Researcher: The target is 2-oxo-4-hydroxy-4-carboxy-5-ureidoimidazoline decarboxylase, from bacteria.
Target sequence: MNPQSLRVLNACEADAADGLLAACCGACAWRRAMAAARPFADLGDFHRKAEGCFDSLVRDDWLEAFAHHPKIGDLQSMRMKYAGNSAWSRGEQAGVDAATDAVLLELSEANAAYERRFGHIFIVCASGKSAAEMLRLLRERIDNPPDVELAIAAGEQRKITHLRIDKLECGSP
Starting binder: MSLPARLFAAHDRRDEEEVARVLEEIARVAEETGDPDLKELYRFMGEVAYYFGYINNPYLFRR

This is the structural model for those sequences.
Amino acid sequence: MNPQSLRVLNACEADAADGLLAACCGACAWRRAMAAARPFADLGDFHRKAEGCFDSLVRDDWLEAFAHHPKIGDLQSMRMKYAGNSAWSRGEQAGVDAATDAVLLELSEANAAYERRFGHIFIVCASGKSAAEMLRLLRERIDNPPDVELAIAAGEQRKITHLRIDKLECGSP
Amino acid sequence: MSLPARLFAAHDRRDEEEVARVLEEIARVAEETGDPDLKELYRFMGEVAYYFGYINNPYLFRR
């Protein structure tokens, strides 16, 4: 996050700040608390206050945050719809890997099972992770007690939010 | 190769720059044609690209 973007976030009206903060985390309670915690002295202060605001969230706030992420399991259905109409003629779809398709299908099925068990989508900080690694992590976590799994998913949401804070741009040229 | 096929192949490789390029092209084609299927694909894959950190703001490509 550049210093100009931090100045814009600090100075804008509360409704505008809410919209900018929504890029970091979808939970309304978190966005509201962060907007009230302005001004942020520097990027480090932004990160510290983000953690403070997370510490006050309850289960429904975390579920709201999770709901703003795409369903990674839907990747295979979207591939089938838009590129996979020629999956039956894979020679025409250069770059579509059969091993990748198999992992994505398994990941789609595993995400559906995870959602049935926990009532929320599988949350993982996906930056730098392959589909196979995501499937492995899901299989490790699906057997957790629900309260343990909620805490782990919330931890992943915290990681995602901190990465988004680092990349947030306000008032782009 | 079609724009959707290029997009999924680039995502499979975690090719951040190519995902962003193809999304911009899909947005341009969707705007020019009014194709609701390309708009749906762009919306979904824009969110995926944002989730994976390929782009900094999914809303930069919406009109």
């Amino acid at each position: 996050m550049n210093p100009q973007s931090l100045r814009v976030l600090n100075a804008c009206e509360a409704d505008a700040a809410d919209g900018l903060l929504a890029a970091c985390c979808g939970a309304c309670a978190w966005r509201r608390a962060m907007a009230a915690a302005r001004p942020f002295a520097d990027l480090g202060d932004f990160h510290r206050k983000a953690e403070g605001c997370f510490d006050s969230l309850v289960r429904d706030d975390w579920l709201e945050a999770f709901a703003h992420h795409p369903k990674i399991g839907d990747l295979q259905s979207m591939r089938m719809k838009y590129a996979g109409n020629s999956a039956w003629s894979r020679g025409e779809q250069a770059g579509v890997d059969a091993a990748t398709d198999a992992v994505l299908l398994e990941l789609s099925e595993a995400n559906a099972a995870y959602e049935r068990r926990f009532g929320h989508i599988f949350i993982v900080c996906a930056s730098g992770k392959s589909a196979a690694e995501m499937l492995r992590l899901l299989r490790e976590r699906i057997d957790n007690p629900p309260d343990v799994e909620l805490a782990i998913a919330a931890g992943e949401q915290r990681k995602i939010t901190h990465l988004r804070i680092d990349k947030l741009e306000c008032g782009s040229p | 190769m079609s724009l959707p096929a290029r997009l999924f192949a680039a995502h499979d490789r975690r090719d951040e720059e190519e995902v962003a390029r193809v999304l911009e092209e899909i947005a341009r084609v969707a705007e020019e044609t009014g194709d609701p299927d390309l708009k749906e694909l762009y919306r979904f894959m824009g969110e995926v690209a944002y989730y994976f950190g390929y782009i900094n703001n999914p809303y930069l490509f919406r009109r």
Every structure and every outcome here is computed, with binding effects predicted by scoring modelled interfaces, not measured.

Researcher: The first round is p.Arg28Glu/p.Phe44Tyr, on the binder's helices 2 and 3. How does it compare with the start?

Modeller: It scores above the start and becomes the running best. Phe44 rests against the target's Asp74, Leu75 and Met78. Tyr44 keeps all three and adds side-chain hydrogen bonds to the backbone of the target's Lys71 and Leu75. Residue 28 has no steady contact before or after, so the new hydroxyl is the likelier reason, though the pair is not separated.

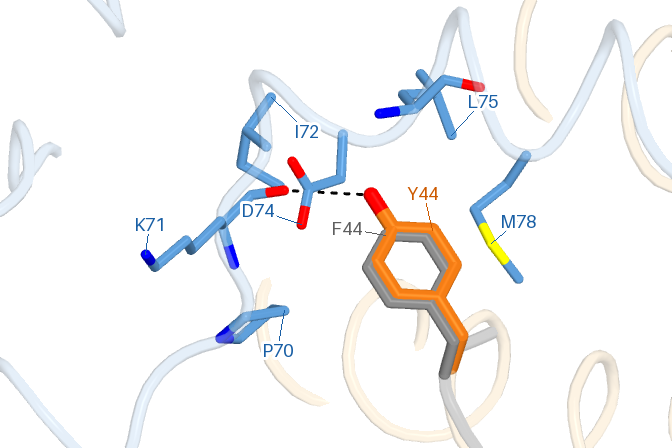
Close-up of p.Phe44Tyr beside the target's Lys71, Asp74, Leu75 and Met78, with the old side chain gray, the new one orange and the target's residues blue. In every panel, a dashed line is a polar contact in that particular model; the text goes by what most predictions agree on, which may be fewer bonds.

Researcher: Onto that goes p.Phe8Leu/p.Glu16Arg/p.Arg43Glu/p.Glu47Asp. Residue 8 is on helix 1, 16 on helix 2, 43 and 47 on helix 3.

Modeller: The predicted effect is positive, and all four substitutions are carried forward. The binder shifts on the target. Phe8 lies against Leu75, Met78, Arg79 and Ala83, while Leu8 sits among Leu104, Leu107 and Ala131, a greasy site that probably suits a compact aliphatic side chain. Asp47 stays on the target's Pro70, as Glu47 does, and residues 16 and 43 touch nothing steadily. The binder's Met1, Ser2 and Leu3 gain contacts with Asp97, Arg79 and Trp88, while its Asp12 gives up a salt bridge with Arg79. Which substitution drives the gain is unresolved.

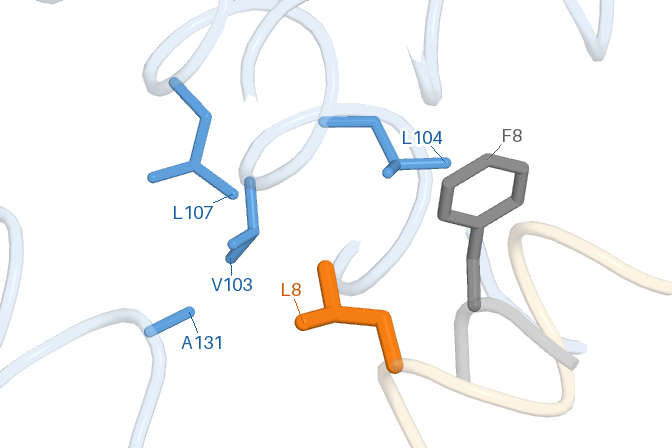
Close-up of p.Phe8Leu near the target's Val103, Leu104, Leu107 and Ala131, with the old binder laid onto the new pose.

Researcher: Next is p.Leu38Ser/p.Leu41Ile/p.Tyr50Ser, all on helix 3.

Modeller: This one is far inferior by the score, so the running best stands. Ser38 trades Leu38's contact with the target's Tyr82 for hydrogen bonds to Asn85 and Trp88. Ile41 keeps Tyr82 and Trp88 but leaves Met78. Tyr50 hydrogen-bonds to the backbone of Ala23 and lies against Arg164; Ser50 only grazes Pro70. The pose also moves. Lost side-chain size, most obvious at 50, is a plausible cause, but the three are not separated.

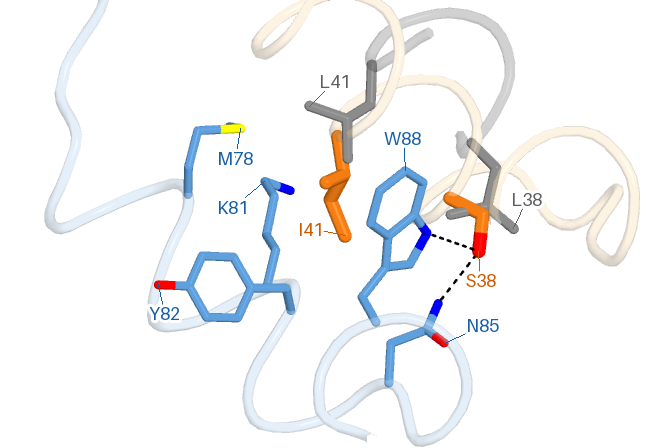
Close-up of p.Leu38Ser and p.Leu41Ile beside the target's Tyr82, Asn85 and Trp88.

Researcher: Then p.Ala9Arg/p.Arg14Gln/p.Tyr54His, with residue 9 on helix 1 and the other two in loops?

Modeller: It outperforms the running best in silico and replaces it. Ala9 has only a faint contact with the target's Thr100, whereas Arg9 forms a salt bridge with Asp97. Gln14 loses the hydrogen bond that Arg14 makes to the backbone of Gly128, and residue 54 has no steady contact either way. The binder's His11 also gains a hydrogen bond to the backbone of Ala126. Opposite charges meeting at Asp97 probably help, and the loss at 14 looks affordable.

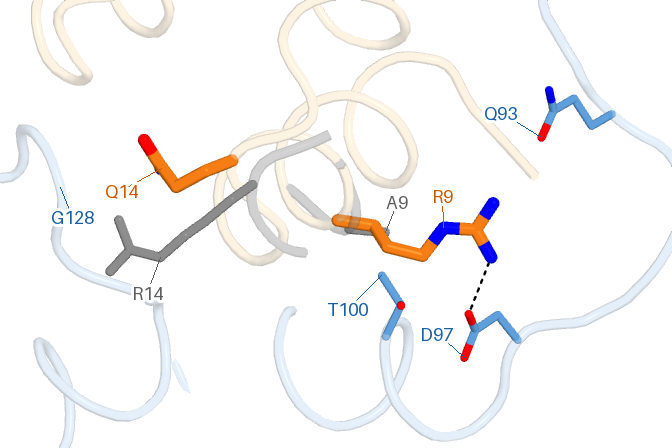
Close-up of p.Ala9Arg and p.Arg14Gln near the target's Asp97, Thr100 and Gly128.

Researcher: What about p.Leu8Phe/p.Arg9Glu/p.Tyr51Gln, two on helix 1 and one on helix 3?

Modeller: It scores far below the running best, and the model finds no placement it trusts, so there are no new contacts to read. At stake are Leu8's site at Leu104, Leu107 and Ala131, Arg9's salt bridge with Asp97, and Tyr51, which lies against His69, Pro70, Ile72 and Ala126 and hydrogen-bonds to the backbone of Val124. Glu9 would put a negative charge near Asp97, a likely contributor among three.

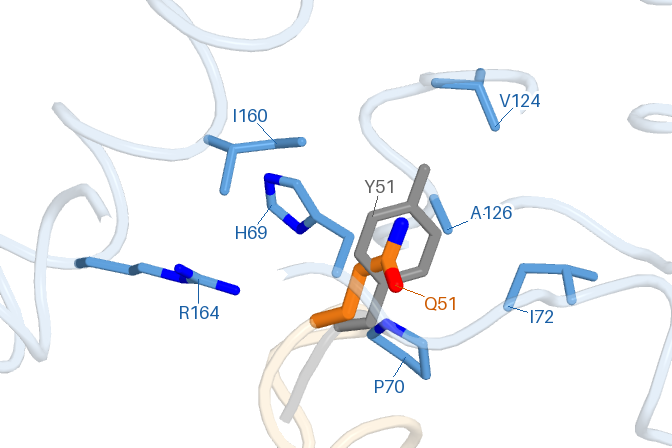
Close-up of p.Tyr51Gln with the target's His69, Pro70, Ile72, Val124 and Ala126.

Researcher: And p.Leu8Phe/p.His11Met/p.Asp37Glu? Residues 8 and 11 are on helix 1, 37 on helix 3.

Modeller: The predicted effect is strongly negative, again without a dependable pose. His11 hydrogen-bonds through its side chain to the backbone of the target's Ala126 and Lys129, which methionine is poorly equipped to replace. Asp37 bonds to Tyr82 through its own backbone, so its side chain is a less obvious culprit. Phe8 is bulkier than Leu8, but the blame can't be divided.

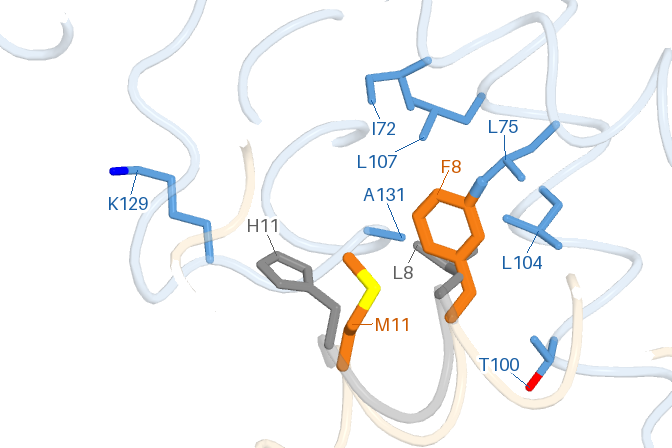
Close-up of p.Leu8Phe and p.His11Met near the target's Leu104, Leu107, Lys129 and Ala131.

Researcher: The round after that is p.Leu3Phe/p.Arg6Tyr/p.Gly53Glu, with 3 and 6 on helix 1 and 53 in a loop.

Modeller: It underperforms the running best by a wide margin in silico, and its docking is uncertain. Leu3 lies against the target's Trp88 and Gly91. Arg6 hydrogen-bonds to the backbone of Gly91 and covers Gln93, and Gly53 uses its backbone to hydrogen-bond with Lys167. A negative charge near Lys167 shouldn't hurt by itself, so these contacts don't explain the size of the drop.

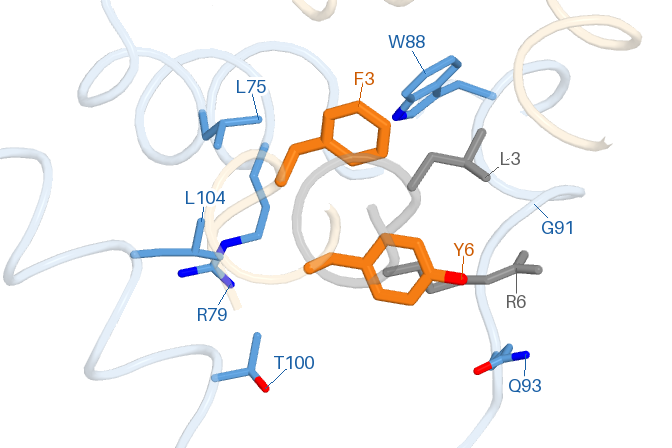
Close-up of p.Leu3Phe and p.Arg6Tyr near the target's Trp88, Gly91 and Gln93, with the variant laid onto the earlier design's pose.

Researcher: How does p.Val29Ile/p.Tyr44Arg do, on helices 2 and 3?

Modeller: By the score it is far inferior to the running best. Ile29 keeps Val29's contact with the target's Trp88 and adds Tyr82. Arg44 retains only Pro70, losing Asp74, Leu75, Met78 and both hydrogen bonds to the backbone of Lys71 and Leu75. Nearby, the binder's Leu41 loses Trp88 and its Glu40 loses Met78. Swapping an aromatic ring for a charged chain beside Leu75 and Met78 is the likelier problem.

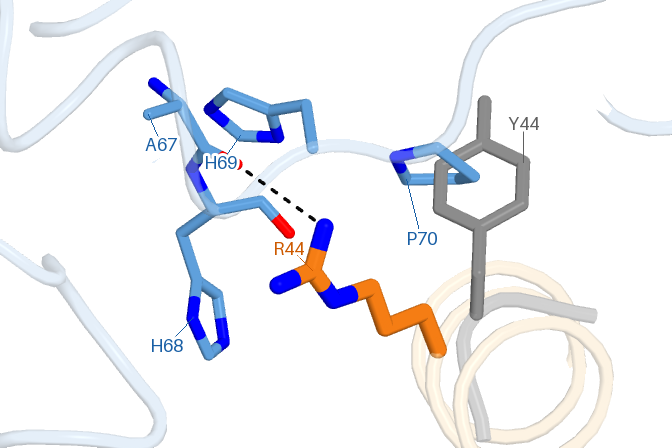
Close-up of p.Tyr44Arg near the target's His69 and Pro70, with the old binder laid onto the new pose.

Researcher: Now p.Met1Tyr/p.Ser2Arg/p.Glu18Asp/p.Gly53Ala: the first two at the N-terminus, 18 on helix 2, 53 in its loop.

Modeller: The score falls far below the running best, with no reliable pose. Met1 pairs backbone to backbone with the target's Gln93 and touches Asp97. Ser2 rests on Arg79, where Arg2 would bring a second positive charge, a possible reason for the loss. Glu18 only brushes Gln93, and Gly53 bonds to Lys167 through its backbone. Four substitutions together leave the cause open.

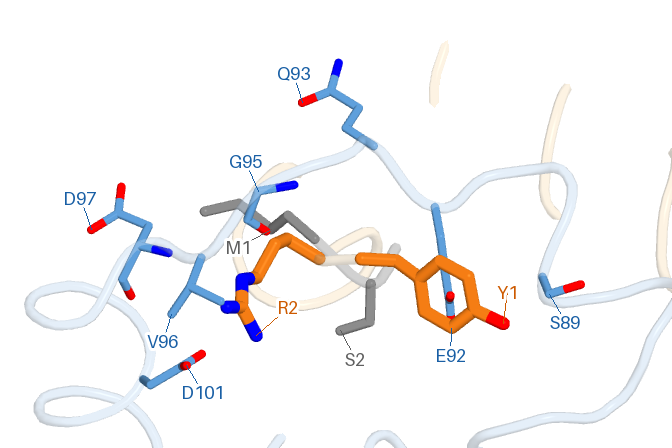
Close-up of p.Met1Tyr and p.Ser2Arg near the target's Gln93 and Asp97, with the variant laid onto the earlier design's pose.

Researcher: Then p.Ala5Arg/p.Asn56Gln, one on helix 1 and one in the loop after helix 3.

Modeller: Its predicted effect is negative, and large. Ala5 is small and lightly touches the target's Arg79, Thr100 and Leu104; Asn56 sits against Lys167. The model doesn't settle on an interface for the variant. Arg5 adds both bulk and a positive charge near Arg79, which may be the greater disturbance, though Gln56 isn't cleared.

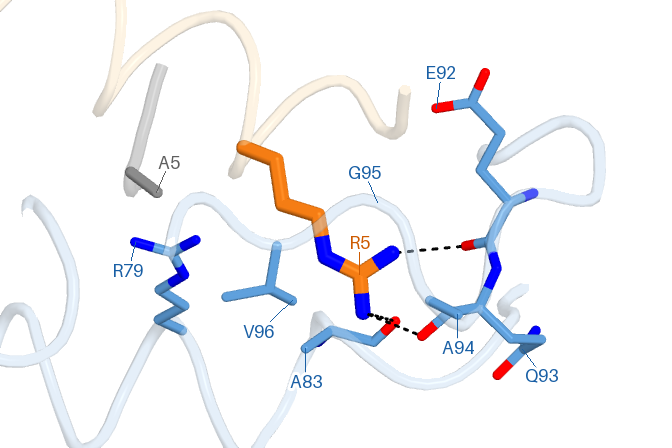
Close-up of p.Ala5Arg near the target's Arg79, Ala83 and Gln93.

Researcher: What does p.Leu8Phe/p.Tyr44Phe give, on helices 1 and 3?

Modeller: A result far below the running best, this time with contacts to read. Phe8 leaves Leu104, Leu107 and Ala131 for the target's Met78 and Arg79, and the binder shifts. Met1 loses Gln93 and Asp97, while Asp12 regains the salt bridge with Arg79 seen in the start. Phe44 keeps Asp74, Leu75 and Met78 but, lacking a hydroxyl, loses the hydrogen bonds to Lys71 and Leu75. Both changes plausibly cost something.

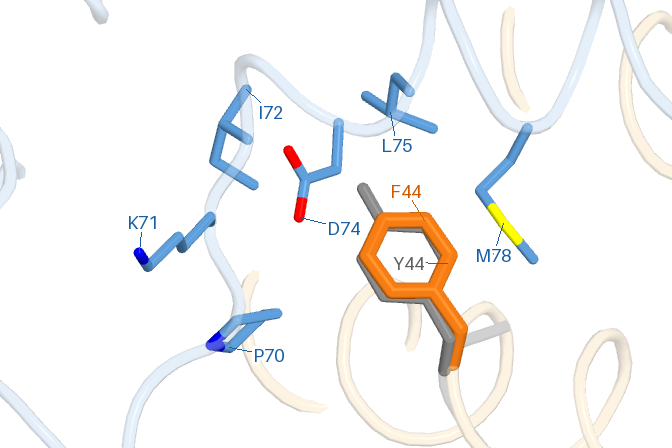
Close-up of p.Tyr44Phe with the target's Pro70, Lys71, Asp74, Leu75 and Met78.

Researcher: And p.Asp47Ile/p.Tyr50Glu, both on helix 3?

Modeller: In silico it underperforms badly, and no pose can be trusted. Asp47 lies on the target's Pro70, while Tyr50 holds the backbone of Ala23 and covers Arg164. Simple chemistry doesn't account for this: isoleucine could suit proline, and Glu50 has the opposite charge to Arg164. The contacts leave the drop unexplained.

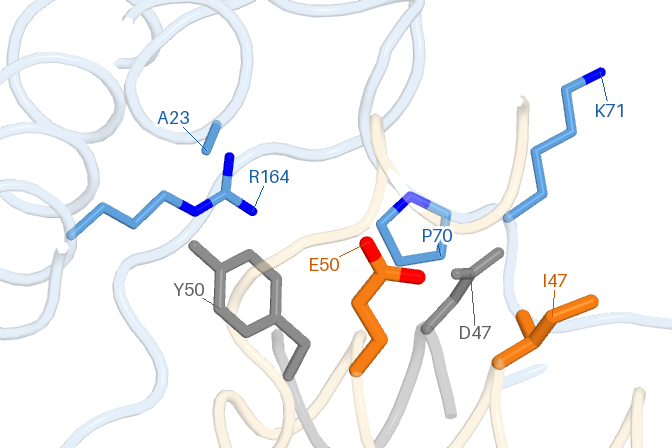
Close-up of p.Asp47Ile and p.Tyr50Glu with the target's Ala23, Pro70 and Arg164.

Researcher: Next comes p.Met1Leu/p.Arg9Asp/p.Leu41Trp/p.Tyr51Leu, spanning the N-terminus, helix 1 and helix 3.

Modeller: It is inferior by the score, and by a lot; the modelled interface is not dependable. Asp9 would face the target's Asp97 with like charge, and Leu51 cannot replace Tyr51's side-chain hydrogen bond to the backbone of Val124. Leu41 normally fits against Met78, Tyr82 and Trp88, where tryptophan is much larger. Any of these could contribute.

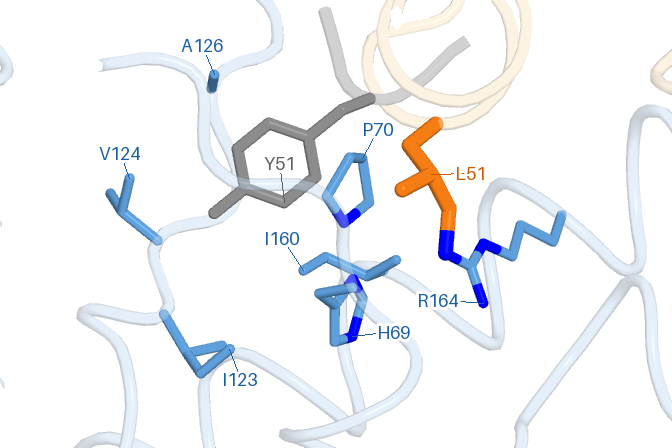
Close-up of p.Tyr51Leu with the target's His69, Pro70, Val124 and Ala126.

Researcher: How about p.Ser2Thr/p.Glu18Arg/p.Asp37Glu/p.Pro58Arg? That covers the N-terminus, helices 2 and 3, and the C-terminal loop.

Modeller: This scores far below the running best, with no settled pose. Ser2 touches the target's Arg79, Glu18 skims Gln93, Asp37 bonds to Tyr82 through its backbone, and Pro58 rests on Ala23. Two of the substitutions are conservative, and nothing in these contacts explains so large a fall.

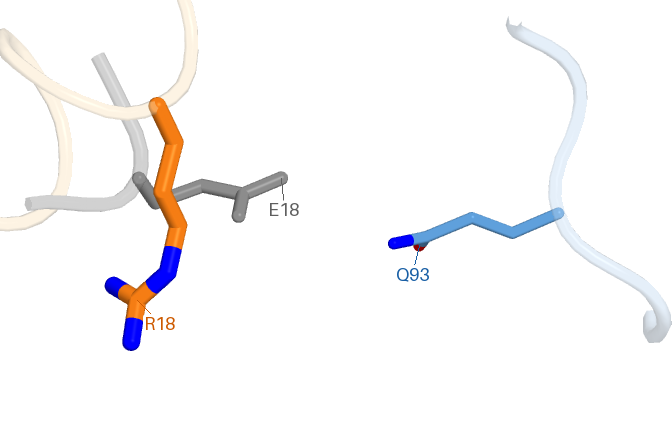
Close-up of p.Glu18Arg near the target's Gln93, with the variant laid onto the earlier design's pose.

Researcher: Then p.Tyr42Val/p.Tyr50Trp/p.Tyr51Lys, three positions on helix 3.

Modeller: The predicted effect is negative by a large margin. Val42 loses Tyr42's contact with the target's Trp88. Trp50 keeps the hydrogen bond to Ala23's backbone and the contact with Arg164, and also reaches Lys167, so its contacts look sound. Lys51 holds Pro70 and Ile72 but drops His69, Ala126 and the hydrogen bond to Val124. Losing aromatic rings at 42 and 51 is the likelier cost.

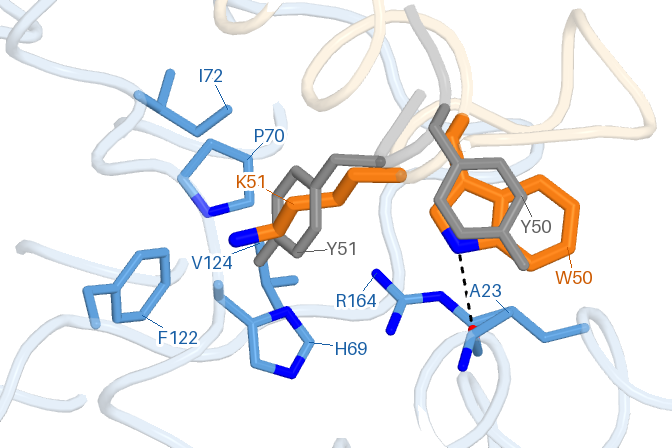
Close-up of p.Tyr50Trp and p.Tyr51Lys with the target's Ala23, Pro70, Ile72, Val124 and Arg164.

Researcher: And p.Tyr44Arg/p.Asn56Phe, on helix 3 and in the loop beyond it?

Modeller: It lands far below the running best, without a trustworthy pose. Arg44 again gives up a tyrosine that both covers Leu75 and Met78 and hydrogen-bonds to the target's backbone. Phe56 replaces a polar side chain resting on Lys167. The arginine is a reasonable suspect, but the pair is not separated.

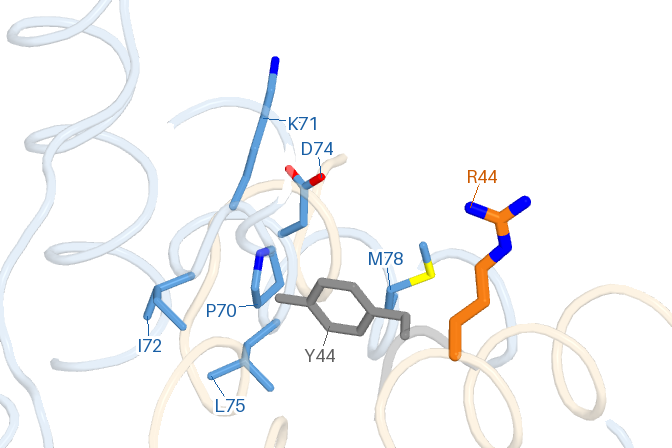
Close-up of p.Tyr44Arg with the target's Lys71, Asp74, Leu75 and Met78, the variant laid onto the earlier design's pose.

Researcher: With all the rounds in, which design is best overall?

Modeller: The one from the p.Ala9Arg/p.Arg14Gln/p.Tyr54His round, which also carries p.Arg28Glu/p.Phe44Tyr and p.Phe8Leu/p.Glu16Arg/p.Arg43Glu/p.Glu47Asp. It scores far above the start, and its modelled interface is confident.
Final binder: MSLPARLLRAHDRQDREEVARVLEEIAEVAEETGDPDLKELYEYMGDVAYYFGHINNPYLFRR

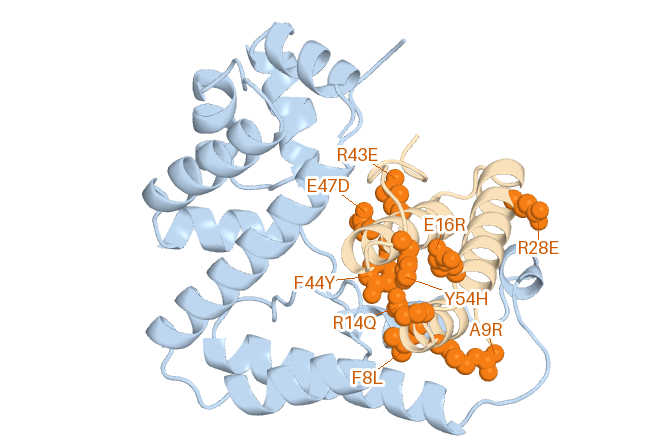
The whole final complex, target pale blue and binder pale orange, with the side chains that differ from the start as orange spheres.

Researcher: So what does this target want from a binder?

Modeller: The predictions favor a tyrosine at 44, with a ring for Leu75 and Met78 and a hydroxyl for the backbone of Lys71 and Leu75; phenylalanine and arginine both appear in losing rounds. At 8 they favor leucine, set among Leu104, Leu107 and Ala131, and every return to phenylalanine scores far worse. At 9 they favor a positive charge facing Asp97, and both acidic replacements sit in losing rounds.

On helix 3, Tyr50 and Tyr51 are best left alone. Glutamine, leucine and lysine all fail to stand in for Tyr51, and serine, glutamate and even tryptophan come with losses at 50. Leu41 against Tyr82 and Trp88, and His11 bonding to the backbone of Ala126 and Lys129, also look worth keeping.

What to avoid is bulk at 8, acid near Asp97, and charge in place of the tyrosine at 44. Extra positive charge near Arg79 is a weaker warning. Every round combines substitutions, so these are inferences about positions, not isolated effects, and whether the final design truly binds remains unknown.